Antibody Fv design against an XRE family transcriptional regulator

The target, an XRE family transcriptional regulator from unclassified Caudoviricetes (possibly one domain of it): MGVLKIKEAIEMAKSKGVKITQMKIARKIWPDSTPAAQRVNMYNLVNGETARVSPDWIKIISEECGVTADFLLGINKDE

The starting antibody Fv: VH: EVQLVESGGGLIQPGGSLRLSCAASGLTFSDDIMSWVRQAPGKGLEWVSVIYNERYIFYADSVKGRFTISRDNSKNTLYLQMNSLRAEDTAVYYCARYYFDDESWGQGTLVTVSS VL: DIQMTQSPSSLSASVGDRVTITCQASQDDSLELNWYQQKPGKAPKLLIYDDDELYTGVPSRFSGSGSGTDFTFTISSLQPEDIATYYCQQIAPNSWTFGQGTRLEIK

Predicted structure:
Amino acid sequence: MGVLKIKEAIEMAKSKGVKITQMKIARKIWPDSTPAAQRVNMYNLVNGETARVSPDWIKIISEECGVTADFLLGINKDE
Amino acid sequence: EVQLVESGGGLIQPGGSLRLSCAASGLTFSDDIMSWVRQAPGKGLEWVSVIYNERYIFYADSVKGRFTISRDNSKNTLYLQMNSLRAEDTAVYYCARYYFDDESWGQGTLVTVSS
Amino acid sequence: DIQMTQSPSSLSASVGDRVTITCQASQDDSLELNWYQQKPGKAPKLLIYDDDELYTGVPSRFSGSGSGTDFTFTISSLQPEDIATYYCQQIAPNSWTFGQGTRLEIK
């Protein structure tokens, strides 16, 4: 299972003046969850520990950070 | 309205053990984030540990293997089991709670590790 | 653990001055950064969370900014009640590291 490029997407967004953090993203992905659940879920997502990643989460991250889904997934990234 | 009260501090010799408690009132624990933060006399704040839930618990490097954070939601109490205590563990120990936009701190309990 | 380097370690300023405190993280961590005020004998009080969000009930003269590894805390017009020690804290999923603190005094 690949690791989503969330940290990289945030840094790209910040370089463009977007005010975004992992926790701001987590609150948008899981708006009905407690802060504890949001942090655990984001920890797992960033570290590649999430068993099943929703396409809706990828869409939200892509929109908030201004990156493509392919960027987040690392699909076309050379090693 | 939310109050956190730490207890269990005291004087202990190096190598000893102590268990700190943090009792909460004005709320019922559920998915609260809880942490321990310490402050040596005249020094700055040092994070010690955080518990998100039973499976996601983290420690500062300085206490890994010696300290264990836990909580009992039925008793609204957070714990810190401190083993193999050292002089550098001497500090006021605060518990803190994070829930949505709310953050609460206790007033601290003093642990002194000295011969 | 991440190291947080806070500057300056102490600062004297006059009422009405603009005060700036900086923090630098040892790693480029995109999580969130908080700022705390602590007065002698008291527990810390949260002022700024999530890099730049003002905590409820905190006066608007306090602000935070920054990204990547470099963060700044500002008091736009220093008041006598702002005498305290200030701390940054970086929240990573697995560590909640504080800076070493900045003691602020009024001239």

The site is mostly helical and rich in lysine and arginine. The starting heavy chain covers target T34, P35, A36, R39, V40, Y43 and N44, largely with hydrophobic and aromatic side chains. The light chain sets acidic residues against target K19, K24, R27 and R39. Numbering is sequential along each chain, and each mutant is made from and compared with the template, the best design so far. All structures and binding effects here are computed, not measured in a laboratory.

Heavy-chain Y56M is predicted to be level with the template. This CDR-H2 tyrosine lies against target V40, Y43 and N44 and hydrogen bonds to N44. Methionine keeps only V40, which suggests that the ring's other contacts are dispensable.

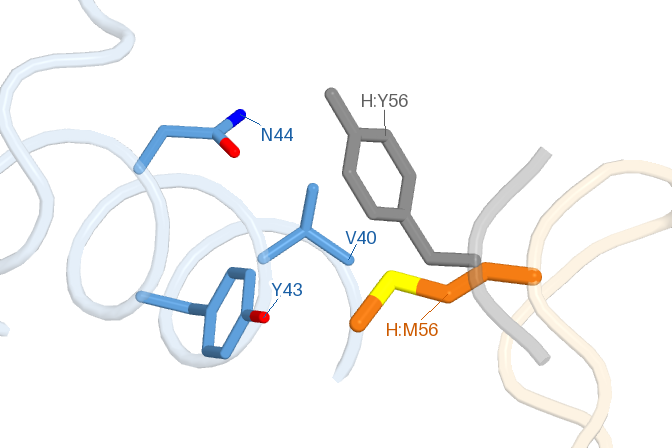
Heavy-chain Y56M by target V40, Y43 and N44, with the old side chain gray, the new one orange and target residues blue. Dashes in these pictures mark polar contacts in a single prediction; the discussion ignores those that don't recur across predictions.

Light-chain S30T is probably indistinguishable from the template. The CDR-L1 serine only grazes target Q22, and threonine finds no lasting partner. Light-chain D52 loses its salt bridge to target K19, as in the previous mutant, without evident cost.

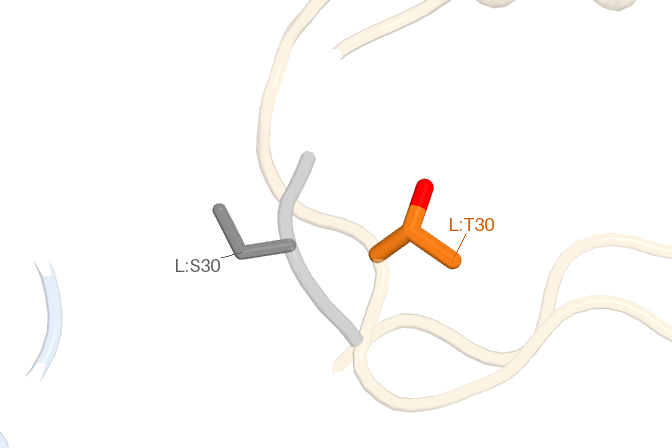
Light-chain S30T, with the old binder laid onto the new pose and no target residue close enough to draw.

Given heavy-chain Y56F, the antibody will likely bind no differently. Removing the hydroxyl gives up target N44, while the ring stays on V40 and Y43. Tyrosine, methionine and phenylalanine all cover V40, so that may be the contact that matters.

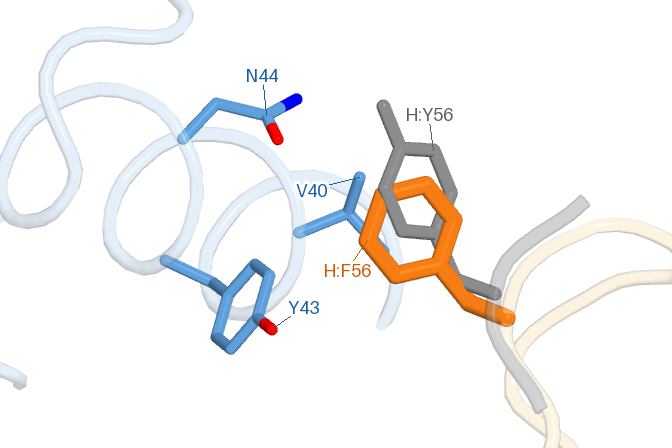
Heavy-chain Y56F by target V40, Y43 and N44.

With heavy-chain Y52R+Y56R and light-chain E32A, predicted binding weakens sharply. The model cannot place this mutant reliably, so its contacts are unknown. In the template, the tyrosines cover target R39, V40 and Y43, and E32 in CDR-L1 forms a salt bridge with R39. Adding two positive charges near an arginine while removing its acidic partner is plausibly repulsive, but no single edit can be blamed.

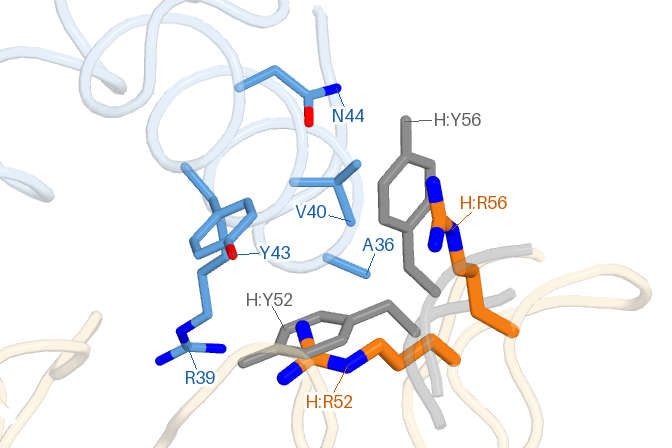
Heavy-chain Y52R+Y56R by target A36, R39, V40, Y43 and N44.

The mutant containing heavy-chain Y99F binds with about the same tightness in the model. The CDR-H3 tyrosine skims target T34 and P35, and phenylalanine settles against T34. Heavy-chain Y56 and F58 meanwhile lose contact with target N44 and Y43 respectively, perhaps offsetting the gain.

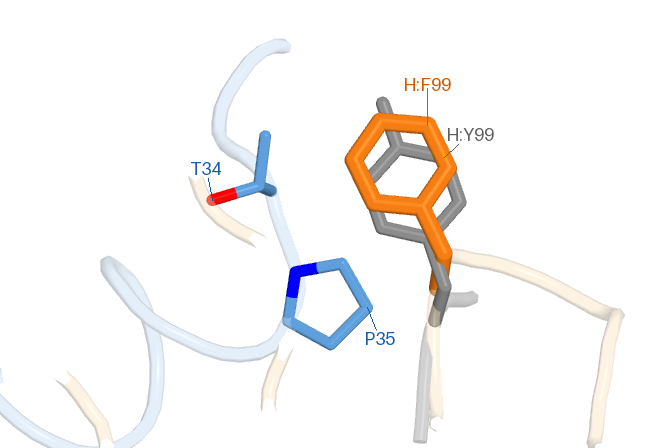
Heavy-chain Y99F by target T34 and P35.

Predictions place heavy-chain F100S with light-chain L31I+D50E alongside the template. Serine gives up most of the CDR-H3 ring's packing on target T34 and P35. Light-chain residue 31 shifts from target Q22 to M23 and R39. In CDR-L2, the longer glutamate keeps the salt bridge to target R27 but loses T21 and K24. Gains and losses may cancel.

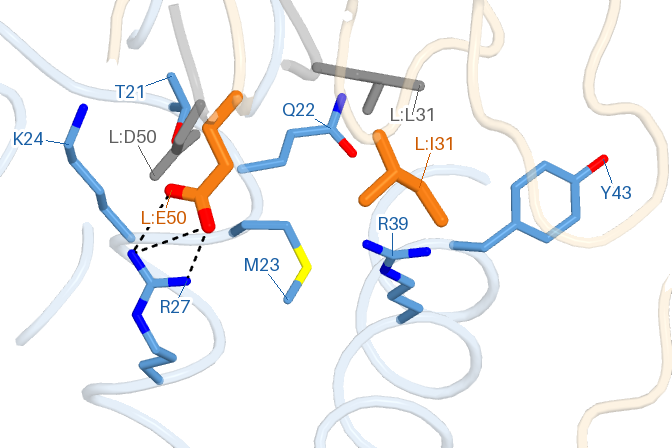
Light-chain L31I+D50E by target T21, Q22, M23, K24, R27 and R39.

Heavy-chain F58V with light-chain D28Y+D51Y probably binds much as the template does. In CDR-L1, Y28 replaces a like-charge pairing with target E11 by a hydrogen bond to it and packing on K7 and E11. Y51 in CDR-L2 rests on target T21. Against these gains, the small valine in CDR-H2 no longer reaches target Y43, and heavy-chain Y56 loses N44.

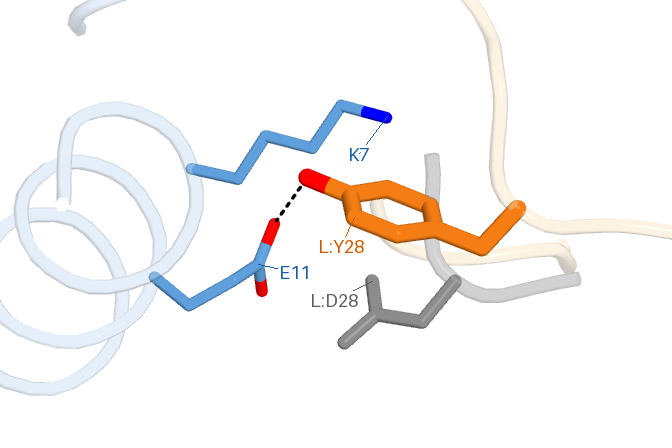
Light-chain D28Y by target K7 and E11.

Given light-chain D51Y alone, the antibody will likely bind about as well. The aspartate only brushes target K14 and T21, whereas tyrosine packs against T21. Neighbouring light-chain D50 loses its packing and backbone hydrogen bond with target K24, so the ring may simply trade one contact for another.

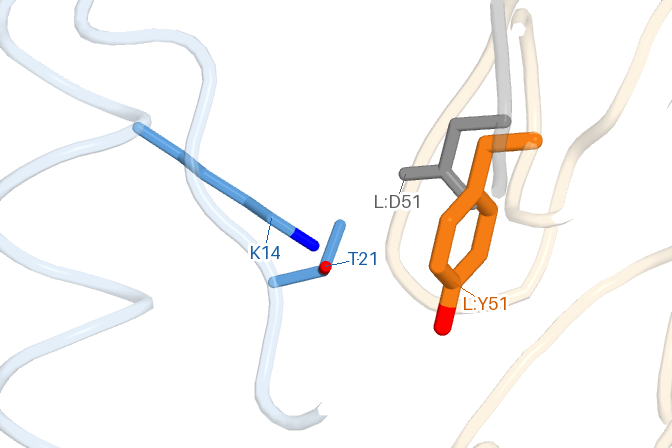
Light-chain D51Y by target K14 and T21.

With heavy-chain I33L, binding is expected to stay about the same. Both side chains at this CDR-H1 position sit against target P35, A36 and R39. The patch seems to accept either shape of a hydrophobic residue this size.

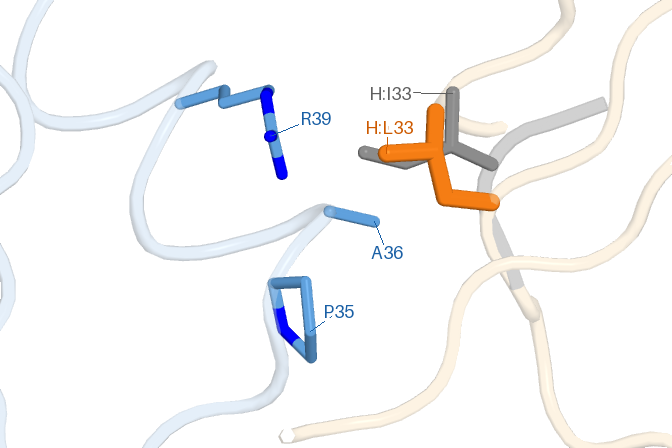
Heavy-chain I33L by target P35, A36 and R39.

The mutant containing light-chain E53P binds more tightly in the model and becomes the template. The CDR-L2 glutamate forms a salt bridge with target K24, which proline merely grazes, while light-chain D51 gains contact with target T21. The contacts do not readily explain the improvement. Proline may stiffen the loop, and K24 still has light-chain D50 and D52 as acidic partners.

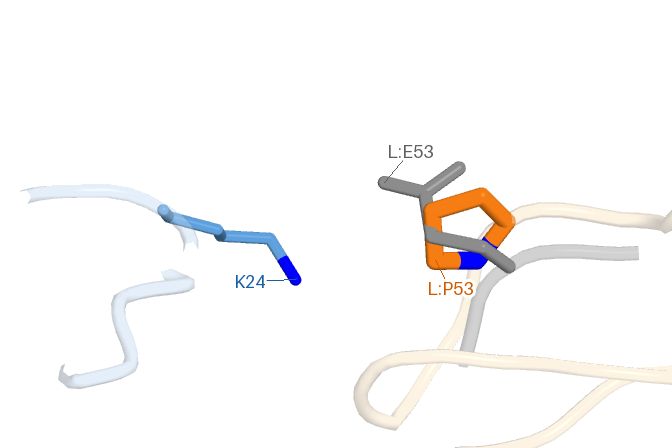
Light-chain E53P by target K24.

Predictions place heavy-chain I33T below the template. Threonine loses target P35 and only skims A36 and R39, and heavy-chain D31 slips off target T34. Since leucine is tolerated, the likely problem is a side chain too small and polar for this patch.

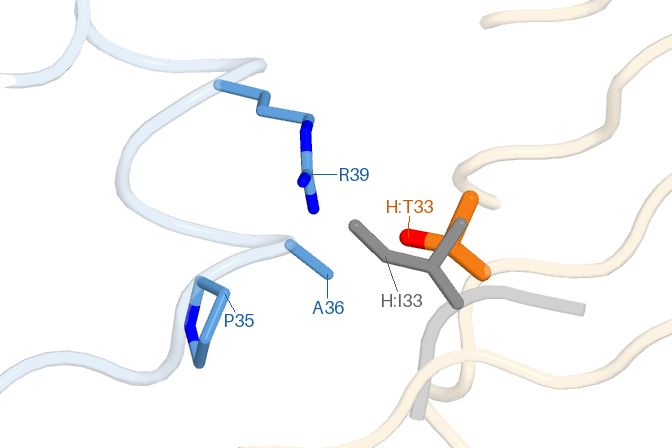
Heavy-chain I33T by target P35, A36 and R39.

Heavy-chain I33V with light-chain D50Y+P93I is probably far looser than the template. No dependable complex emerges. Valine shortens the side chain facing target P35, A36 and R39, and I93 replaces a CDR-L3 proline lying on target Y43. Tyrosine removes the charge that pairs with target K24 and R27, a plausible cause, though the edits are not separated here.

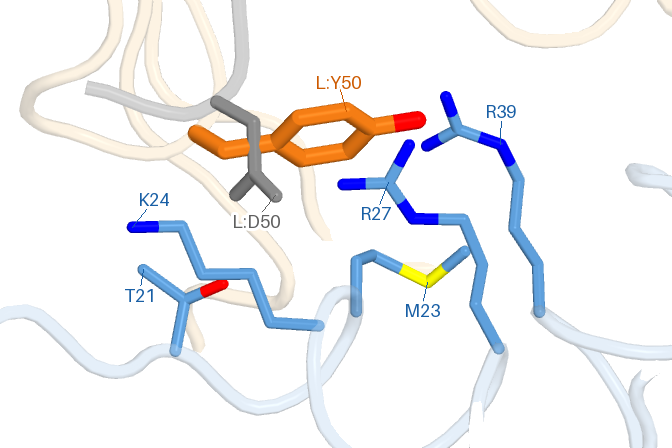
Light-chain D50Y by target T21, M23, K24, R27 and R39.

Given heavy-chain Y99F and light-chain D28Y+S30A, the antibody will likely bind no differently. Y28 again removes the like charge near target E11, now lying against I10, E11 and K14. F99 and A30 remain marginal, near target P35 and Q22 respectively. Neither combination containing D28Y turns its extra contacts into a predicted gain.

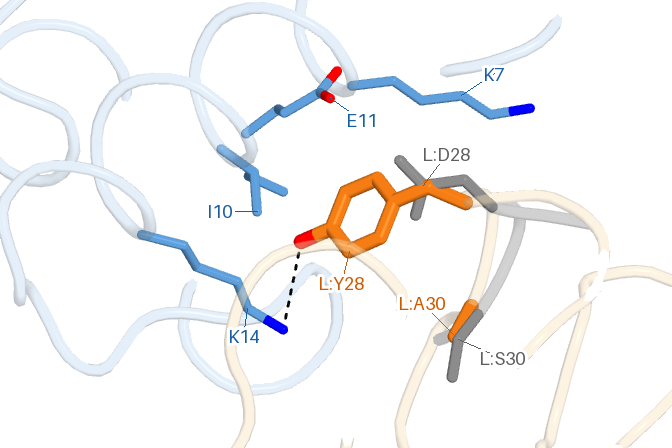
Light-chain D28Y+S30A by target K7, I10, E11 and K14.

With heavy-chain Y99D+F100Y and light-chain P93I, predicted binding improves, and all three edits enter the template. D99, like the tyrosine before it, only brushes target P35, though its charge may suit the basic site. The ring at 100 moves from target T34 and P35 onto R27, and aromatic rings pack well against arginine. I93 keeps target Y43 and adds R39. The credit cannot be divided, but I93 is evidently tolerable in this setting.

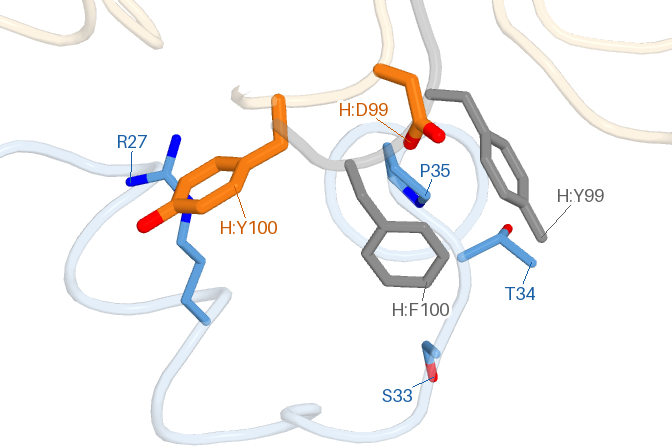
Heavy-chain Y99D+F100Y by target R27, S33, T34 and P35.

The mutant containing light-chain Y49R binds far more loosely in the model. Both residues at this framework position only graze target R27, but light-chain D50 next door loses its salt bridge and backbone hydrogen bond to target K24. A positive charge near these basic residues probably disturbs the pairing, and new backbone hydrogen bonds to target K19 and Q22 do not compensate.

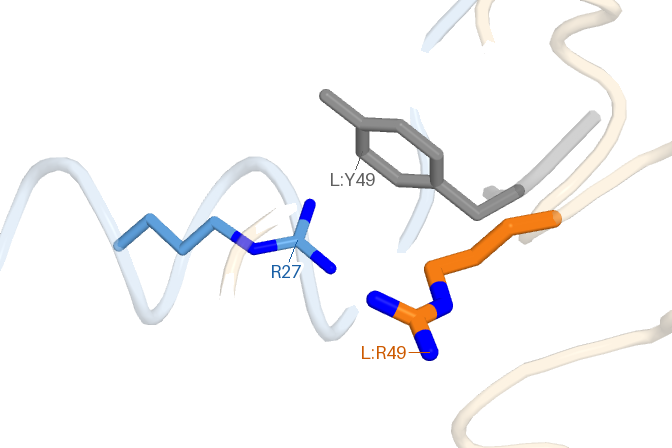
Light-chain Y49R by target R27.

Predictions place light-chain W96F above the template, and the edit is kept. Neither ring at this CDR-L3 position steadily contacts the target. Light-chain D52 gains packing on target K19, while heavy-chain I33 and Y98 lose target P35 and R39 respectively. These shifts do not explain the gain, which may come indirectly from how the loops sit together.

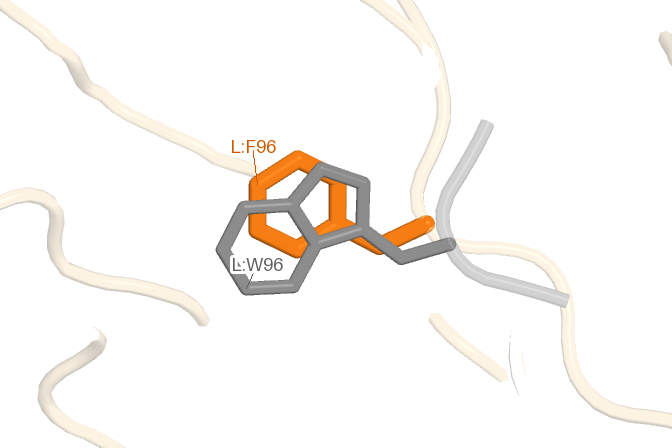
Light-chain W96F, with no target residue close enough to draw.

The best design overall carries heavy-chain Y99D+F100Y and light-chain E53P+P93I+W96F: VH: EVQLVESGGGLIQPGGSLRLSCAASGLTFSDDIMSWVRQAPGKGLEWVSVIYNERYIFYADSVKGRFTISRDNSKNTLYLQMNSLRAEDTAVYYCARYDYDDESWGQGTLVTVSS VL: DIQMTQSPSSLSASVGDRVTITCQASQDDSLELNWYQQKPGKAPKLLIYDDDPLYTGVPSRFSGSGSGTDFTFTISSLQPEDIATYYCQQIAINSFTFGQGTRLEIK

Its interface is modelled with confidence, and it is predicted to bind far better than the starting antibody.

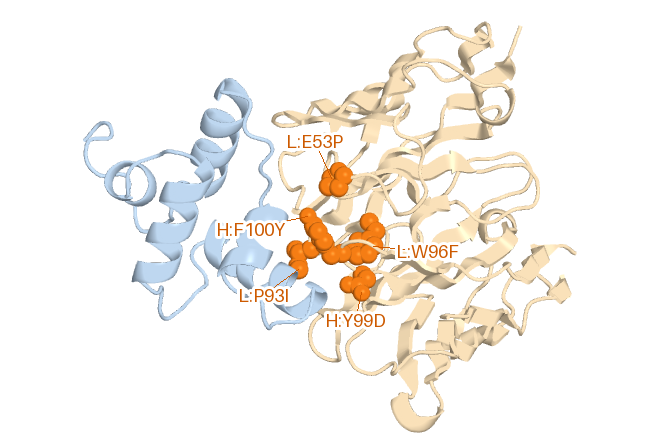
The final complex, with the target pale blue, the binder pale orange and side chains that differ from the start as orange spheres.

The predictions favor an acidic light chain against this target's basic residues. In the final model, light-chain D50 and D52 pair with target K24, E32 with R39, D51 with K14 and D29 with K7. Not every salt bridge is needed: proline is preferred to glutamate at light-chain 53, as is phenylalanine to tryptophan at light-chain 96, away from the target.

Around target A36, R39, V40 and Y43, the predictions favor hydrophobic cover. Heavy-chain 33 takes isoleucine or leucine, and heavy-chain 56 takes tyrosine, phenylalanine or methionine. Heavy-chain Y52 and light-chain I93 complete the patch, and heavy-chain Y100 lies against target M23, R27 and P35, though none of these three is tested alone.

The clearest things to avoid are arginine at light-chain 49 and threonine at heavy-chain 33. Arginines at heavy-chain 52 and 56, and loss of the acid at light-chain 32 or 50, are suspect, but appear only in combined mutants.